# Reading swaps at an antibody interface: 6-phosphogluconate dehydrogenase NADP-binding domain-containing protein

The target is a bacterial 6-phosphogluconate dehydrogenase NADP-binding domain-containing protein, possibly one domain of a longer chain: MAEEIAFLGLGSMGAAMATNLLKAGFPLTVYNRTASKAEPLRQQGATVAATPVEAVREATVVFTMVTDDKALEELLAPRAF

The starting antibody has a heavy chain (HC) and a light chain (LC), each numbered sequentially from its first residue: VH: QVQLVQSGAEVKKPGSSVKVSCKASGGRLSILAISWVRQAPGQGLEWMGWIFSLMGITNYAQKFQGRVIITADESSNTAYMELNSLKSEDTAVYYCAKHKVPVIDFFGGISPSAFDIWGQGTMVTVSS VL: DIVLTQTPLSLPVSLGDQASISCRSSQSLLDSNGNNYLHWYLQKPGQSPKLLIYKASNRASGVPDRFSGSGSGTDFTLKISRVEAEDLGVYFCSQDFGSSPSTFGAGTKLELK

Predicted complex (target, then binder):
């Protein structure tokens, strides 16, 4: 089943929310511009995407936990999804 | 692929209520954003409201505020739309529909999207 | 509410014709990221609506490439390059821009001459 949540942005609050979703049993694909911040989520069972487009490819819902307007524009560009 | 299957047709009297079900399969309802849309005979489409139950979010069109209740039951993977104080003008086919890929931001704001999966529709006839 | 005005309301065609349907919005549907929140649906007789085009120009999965969408801001067009019998029905545009409630155009009935 494609019950995929895409979670974009793994600052301290984003990482905490992503962790809670994993603990609740949701399949999760994560993306962060700084790739090293995604590794703790991989260790908890998340799939880590290399790009925002890859992260959202099969998503049912997208969470974006970025607060930078420029980063948000990149994530929401028409070609992303 | 997600599928949405709705409850059967209903005939109701004015002043009564109707509760239409929308069972999801092929996906977990709690991460689907589900809208209810109706269509009176020979007429266009009218959005009634939506639910995203993972985040406890519901929203109703102003026209239906106070008369419509949209809920979800995770254990049965089913969404419901209840419309109260029925009038003859509420005679319509009622659809549930899934939003394509909603985007939820840091502040809980939701960017809606097109409806990519629709239930088969439920005819509700209100007559005296 | 955002009003969508479709023209024409009825479009008689012969099979193989090109068809063009207009949807005009009472306000811009273009956001700061370049997305137009205007979508197109086909409802065949006795069926639920089916998504054809989302965000003005993107074909939904399984939609033939004879369908194309264009436009931006307030003026949008759906084109069918060569009408087939399975394309007959009522076409609706819809919008879900911003915090406004979703609304639909009144529909354009594509029918045989």
């Amino acid at each position: 089943m494609a019950e995929e949540i895409a979670f974009l942005g793994l600052g301290s609050m984003g990482a905490a929310m992503a962790t809670n979703l994993l603990k609740a049993g949701f399949p999760l694909t994560v993306y962060n511009r700084t790739a090293s911040k995604a590794e703790p989520l991989r260790q908890q069972g998340a799939t880590v995407a290399a790009t925002p487009v890859e992260a959202v490819r099969e998503a049912t819902v997208v969470f974006t936990m970025v607060t930078d307007d420029k980063a948000l524009e990149e994530l929401l560009a028409p070609r992303a999804f | 692929q997600v599928q949405l299957v709705q409850s059967g047709a209903e005939v109701k009297k004015p002043g009564s209520s109707v509760k239409v079900s929308c069972k999801a399969s092929g996906g977990r309802l709690s991460i689907l954003a589900i809208s209810w849309v109706r269509q009176a005979p020979g007429q266009g489409l009218e959005w009634m409201g939506w639910i995203f139950s993972l985040m406890g979010i519901t929203n109703y069109a102003q026209k239906f505020q106070g008369r419509v209740i949209i809920t979800a039951d995770e254990s049965s993977n089913t969404a419901y739309m209840e419309l109260n104080s029925l009038k003859s003008e509420d005679t319509a086919v009622y659809y549930c529909a899934k939003h394509k890929v909603p985007v939820i931001d840091f502040f809980g704001g939701i960017s809606p999207s097109a409806f990519d999966i629709w239930g088969q529709g439920t005819m509700v006839t209100v007559s005296s | 509410d955002i009003v969508l005005t479709q023209t024409p309301l009825s479009l008689p065609v012969s099979l193989g014709d090109q068809a063009s349907i207009s949807c005009r919005s009472s306000q811009s549907l273009l956001d700061s990221n370049g997305n137009n929140y205007l979508h197109w649906y086909l409802q065949k007789p006795g069926q639920s609506p089916k998504l054809l085009i989302y965000k003005a120009s993107n074909r939904a999965s399984g939609v033939p490439d004879r369908f194309s969408g264009s436009g931006s801001g307030t003026d949008f067009t759906l084109k069918i390059s060569r009408v087939e019998a399975e394309d007959l029905g009522v076409y609706f545009c819809s919008q879900d821009f911003g915090s406004s409630p979703s609304t639909f155009g009144a529909g354009t009935k594509l029918e045989l001459k």

Every structure and every binding call here is computed; none has been measured.

## HC A33L, L54I, F106Y

Do A33L, L54I and F106Y on HC, taken together, help or hurt?

Prediction: Helps. All three swaps join the current lead. Y106 keeps the backbone pairing with target T64 and the packing on M65 and T67 that F106 has, but leaves M13. I54 stays on target F26 and gives up F63, while L33, like A33, touches nothing steadily. HC M55 and V103 also lose packing, on F63 and V62. The contacts shrink, so they don't explain the gain.

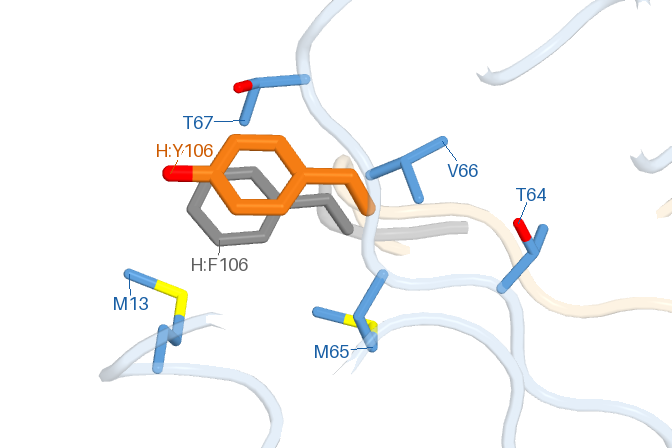
Close-up of HC F106Y with target M13, T64, M65, V66 and T67; the old side chain is gray, the new one orange and the target blue. The close-ups each come from a single predicted structure, whose polar contacts are dashed; only those that persist from model to model count as bonds in the text.

## HC G27L, I31Y, D105N with LC N33D

Kindly let me know what you would expect HC G27L, I31Y and D105N, plus LC N33D, to do to the strength of binding, if anything.

Prediction: Probably weaken it. The current lead stays as it was. I31 packs on target I5, F26 and T60; Y31 trades T60 for E4. L27 adds packing on E4 and T60, D33 packs on L72 and L76, and N105 only grazes the target, as D105 does. Elsewhere, HC R28 comes off F26 and V101 comes off A59. Those losses may outweigh the new contacts, though four swaps share the result.

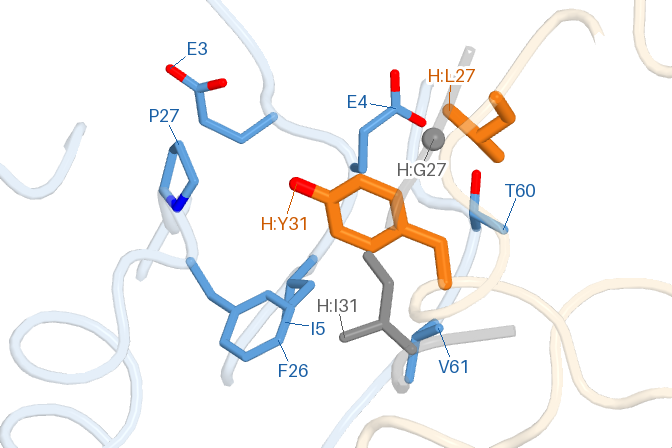
Close-up of HC I31Y and G27L with target E3, E4, I5, F26, P27, T60 and V61.

## HC R28Y, I54N, Y106W

Say whether R28Y, I54N and Y106W on HC raise binding.

Prediction: They don't; they lower it, and by a lot. The current lead stands. R28 hydrogen-bonds to the backbone of target A24 and packs on F26; Y28 keeps only the packing. I54 packs on F26, where N54 makes just glancing contact. W106 holds the backbone pairing with T64 and spreads over M13, M17 and M65. One likely cost is polar N54 sitting beside greasy F26.

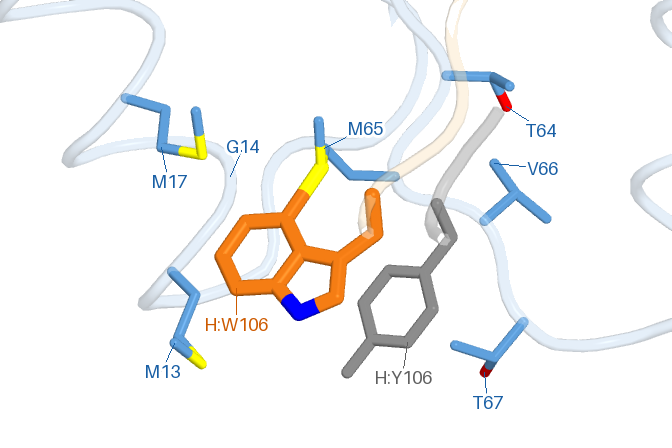
Close-up of HC Y106W with target M13, G14, M17, T64, M65, V66 and T67.

## HC G26M, V103F, Y106N

Do G26M, V103F and Y106N on HC help or hurt?

Prediction: Hurts. None of the three is kept. V103 packs on target F81 alone, while F103 reaches V62, T64, L75, L76 and F81. N106 keeps the backbone pairing with T64 and the packing on M65 but loses T67. M26 merely brushes E3. The candidate touches more of the target and still ranks lower, which the contacts don't explain.

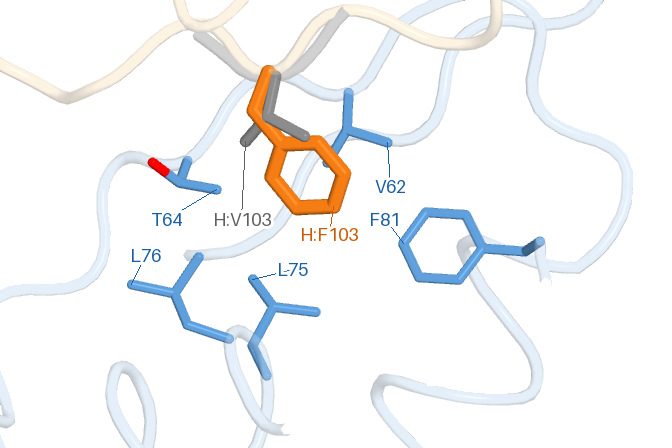
Close-up of HC V103F with target V62, T64, L75, L76 and F81.

## HC R28F, V101T, D105L

Kindly let me know what you would expect R28F, V101T and D105L on HC to do to the strength of binding, if anything.

Prediction: Probably weaken it, severely. The current lead is unchanged, and the model finds no placement for this candidate that it trusts. At stake are R28's hydrogen bond to the backbone of target A24 and its packing on F26, V101's packing on A59, and D105's slight touch on T64. F28 has no side-chain group to replace that hydrogen bond, which may be part of the cost.

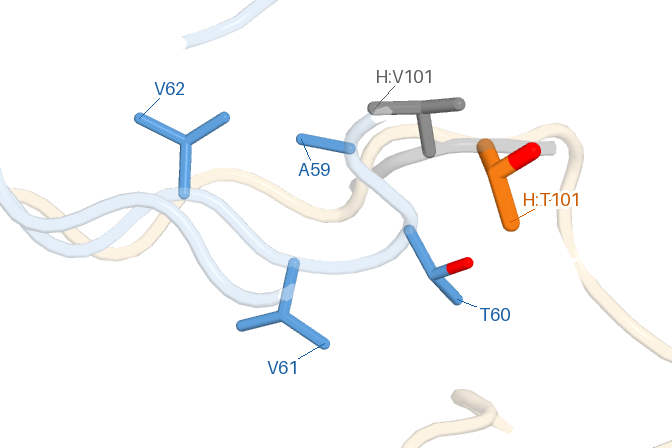
Close-up of HC V101T with target A59, T60, V61 and V62.

## HC K100R, I104V

Say whether K100R and I104V on HC raise binding.

Prediction: They do. Both swaps enter the current lead. V104 keeps everything I104 has, namely backbone pairing with target V62 and T64 and packing on F63, and its backbone gains a further hydrogen bond to T64. R100 grazes T60 and F81, where K100 has no steady contact, and M55 returns to F63. Valine is smaller than isoleucine but just as greasy, so it plausibly suits this spot.

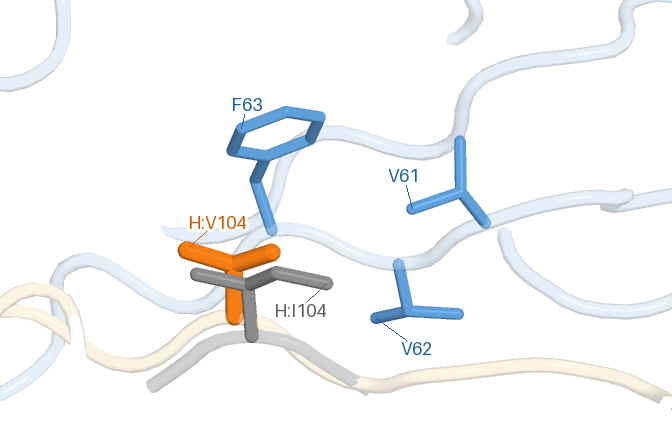
Close-up of HC I104V with target V61, V62 and F63.

## HC I31E, F52L, I54W, P102M

Do I31E, F52L, I54W and P102M on HC help or hurt?

Prediction: Hurts, badly. The current lead holds, and the candidate has no reliable modelled pose. The residues replaced all work at the interface: I31 packs on target E4, I5, F26 and T60, F52 on V61, I54 on L21 and F26, and P102 on V61 while its backbone pairs with V62. E31 would bring a negative charge close to the target's own negative E4, a probable source of repulsion.

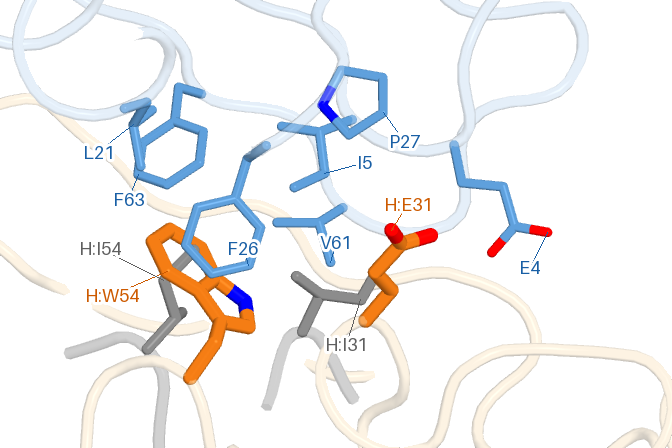
Close-up of HC I31E and I54W with target E4, I5, L21, F26, P27, V61 and F63.

## HC S30I, I31F, P102N, V103K

Kindly let me know what you would expect S30I, I31F, P102N and V103K on HC to do to the strength of binding, if anything.

Prediction: Probably weaken it, by a wide margin. Nothing carries over, and again no pose can be trusted. In the current lead, S30 skims target F26, I31 packs on E4, I5, F26 and T60, P102 packs on V61 and pairs with V62, and V103 packs on F81. K103 would put a charge where a greasy side chain meets F81, a likely penalty, but the four swaps can't be separated.

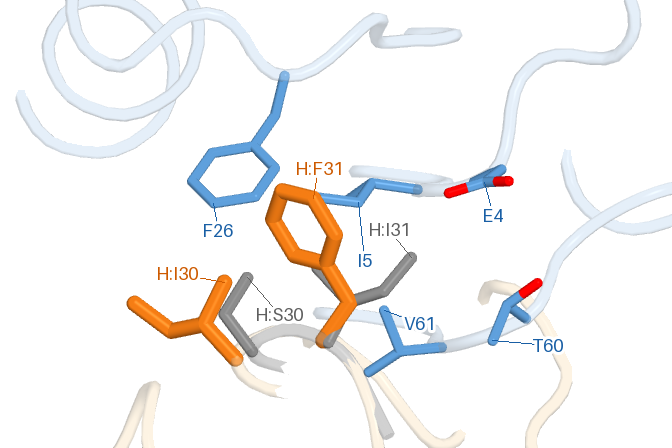
Close-up of HC I31F and S30I, laid onto the earlier design's pose, with target E4, I5, F26, T60 and V61.

## HC L32P, V103I, S113D with LC D96T

Say whether HC L32P, V103I and S113D, plus LC D96T, raise binding.

Prediction: They do. All four swaps go into the current lead. I103 holds V103's packing on target F81, and its extra bulk may fill that contact better. P32 skims V61 where L32 skims T60; positions 113 and LC 96 touch nothing steadily before or after. Around them, I54 gains I5, and K98 and V101 gain T60, while I31 loses T60, P102 loses V61, and LC K55 loses its hydrogen bond to the backbone of F81.

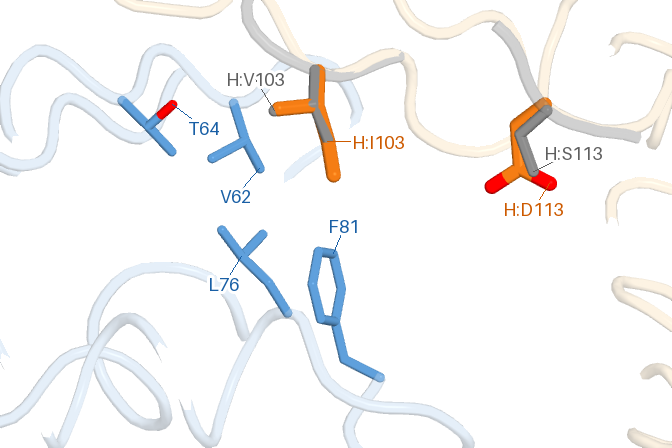
Close-up of HC V103I and S113D with target V62, T64, L76 and F81.

## HC I31L, V101L

Do I31L and V101L on HC help or hurt?

Prediction: Hurts. The current lead keeps I31 and V101. L31 packs on the same target residues as I31: E4, I5 and F26. L101 keeps A59, T60 and F81 and adds V61 and V62. P102 regains V61, and LC K55 its bond to the backbone of F81. Against these gains, R28 loses its hydrogen bond to the backbone of G25, which may matter more.

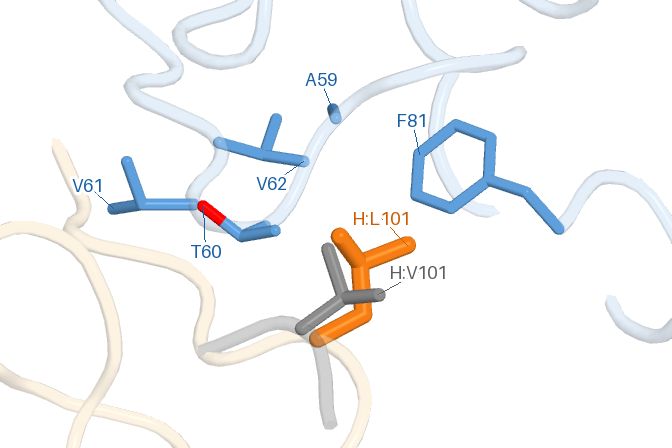
Close-up of HC V101L with target A59, T60, V61, V62 and F81.

## HC R28P, V104P, Y106R

Kindly let me know what you would expect R28P, V104P and Y106R on HC to do to the strength of binding, if anything.

Prediction: Probably weaken it, drastically. The current lead stays put, and the candidate yields no dependable pose. R28 bonds to the backbone of target G25 and packs on F26; V104 pairs with V62 and T64 and packs on F63; Y106 pairs with T64 and packs on M65. Proline's backbone has less capacity for hydrogen bonding, so P104 probably can't reproduce V104's pairing.

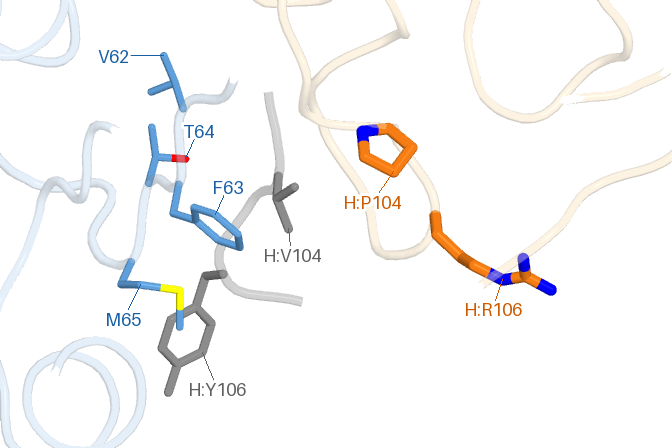
Close-up of HC Y106R and V104P, laid onto the earlier design's pose, with target V62, F63, T64 and M65.

## HC V101D, V104H

Say whether V101D and V104H on HC raise binding.

Prediction: They don't; they lower it sharply. Neither is adopted, and the modelled pose is not reliable. V101 packs on target A59, T60 and F81, and V104 packs on F63 beside its backbone bonds to V62 and T64. Both swaps replace a greasy side chain with a polar one, and D101 is also charged, a poor expected match for these neighbors.

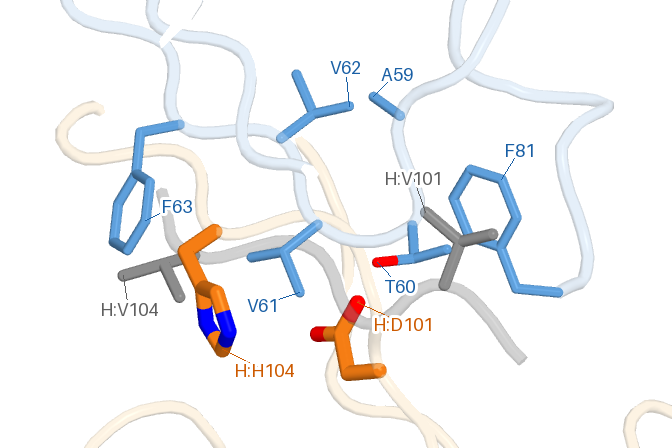
Close-up of HC V104H and V101D with target A59, T60, V61, V62, F63 and F81.

## HC K98N, D105S with LC G34E, K55P

Do HC K98N and D105S, plus LC G34E and K55P, help or hurt?

Prediction: Hurts, heavily. The current lead remains, and the modelled antibody shifts on the target. K98 packs on target T60; shorter N98 has no steady contact, probably for want of reach. S105, E34 and P55 make glancing contact at most, much like the residues they replace. With the shift, R28 loses both G25 and F26, and I31 loses I5. New contacts, including a bond from R100 to the backbone of R79, don't make up for this.

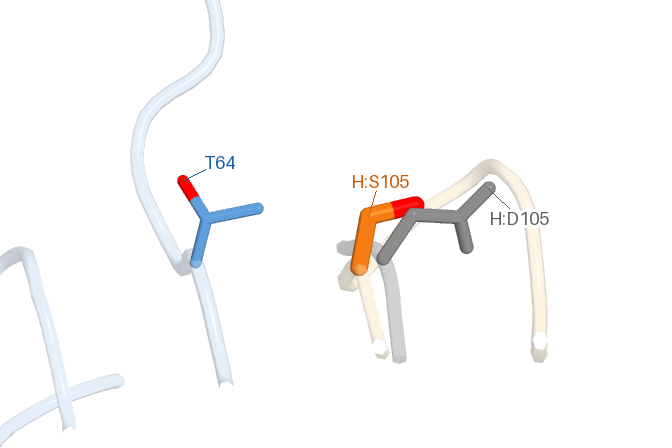
Close-up of HC D105S with target T64.

## HC P102L, V104Y, D105N

Kindly let me know what you would expect P102L, V104Y and D105N on HC to do to the strength of binding, if anything.

Prediction: Probably nothing. With no gain, the current lead keeps P102, V104 and D105. L102 pairs through its backbone with target T60 as well as V62. Y104 keeps its pairing with V62 and T64 and its packing on F63, but drops the further backbone bond to T64. N105 hydrogen-bonds to T64. Meanwhile I54 leaves L21, K98 leaves T60 and V101 leaves A59, so gains and losses may roughly cancel.

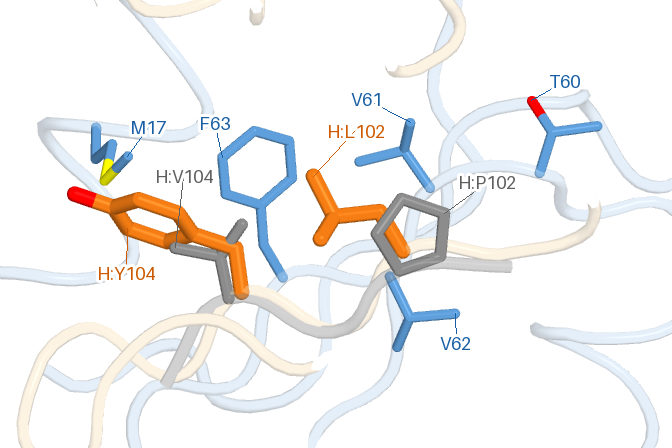
Close-up of HC V104Y and P102L with target M17, T60, V61, V62 and F63.

## HC M55A, V104L

Say whether M55A and V104L on HC raise binding.

Prediction: They don't; they lower it by a large margin. The current lead is retained. M55 packs on target F63, but A55 makes no steady contact, probably because it is too short. L104 keeps the backbone pairing with V62 and T64 and the packing on F63, losing only V104's further bond to T64. Y104 loses that bond too, in a candidate that comes out level, so M55A is the likelier culprit, though not a proven one.

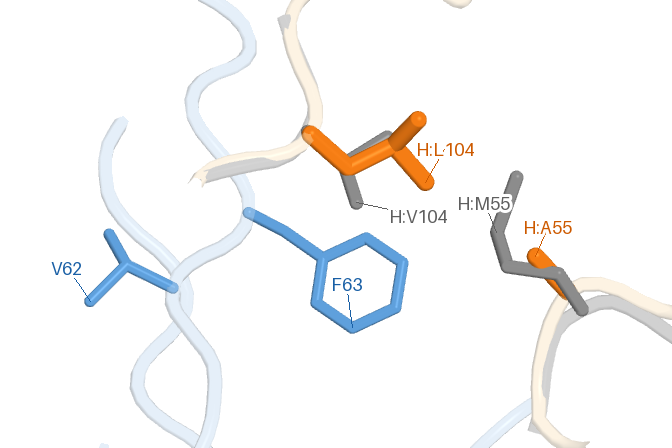
Close-up of HC V104L and M55A with target V62 and F63.

## The overall best

The best design is the lead that carries HC L32P, A33L, L54I, K100R, V103I, I104V, F106Y and S113D with LC D96T. It is predicted to bind far better than the start, with a confident modelled interface: VH: QVQLVQSGAEVKKPGSSVKVSCKASGGRLSIPLISWVRQAPGQGLEWMGWIFSIMGITNYAQKFQGRVIITADESSNTAYMELNSLKSEDTAVYYCAKHRVPIVDYFGGISPDAFDIWGQGTMVTVSS VL: DIVLTQTPLSLPVSLGDQASISCRSSQSLLDSNGNNYLHWYLQKPGQSPKLLIYKASNRASGVPDRFSGSGSGTDFTLKISRVEAEDLGVYFCSQTFGSSPSTFGAGTKLELK

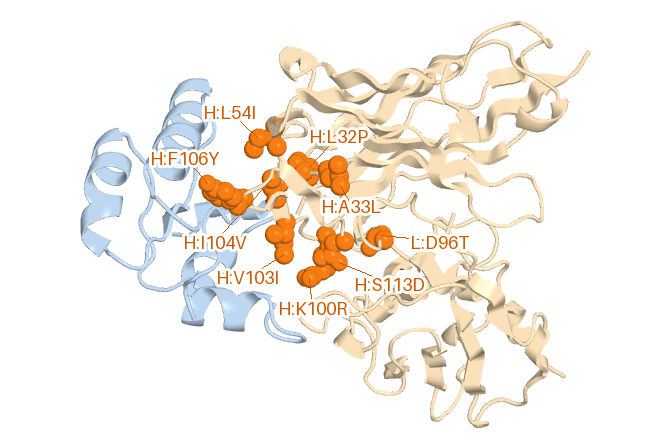
The whole final complex, target pale blue and binder pale orange, with side chains that differ from the start as orange spheres.

## What this target wants from a binder

Swaps always arrive in groups, so these lessons are leanings. The predictions favor an HC-led interface on a greasy target surface: F26, the V61 to F63 strand, M65 and F81.

At HC 28 they favor arginine, which bonds to the backbone near G25 and packs on F26; every candidate with Y, F or P there falls far behind. At 31 and 54, isoleucine does best: Y, F, L and E at 31, and N and W at 54, all appear in losing candidates. Valine at 101 and isoleucine at 103 suit the area around F81, while M55 and K98 seem worth keeping for F63 and T60.

At 102, 104 and 106, backbone pairing with V62 and T64 is the constant. V104 and Y106 are favored on top of it, although Y104 and L102 appear in a candidate that holds level. LC plays a smaller part, with N33 and N35 near L76.

What to avoid is charge or polarity against the greasy patches, a negative charge near E4, and proline at 104. Extra contact alone is no guide: F103 and L101 both touch more of the target, in candidates predicted to bind less well.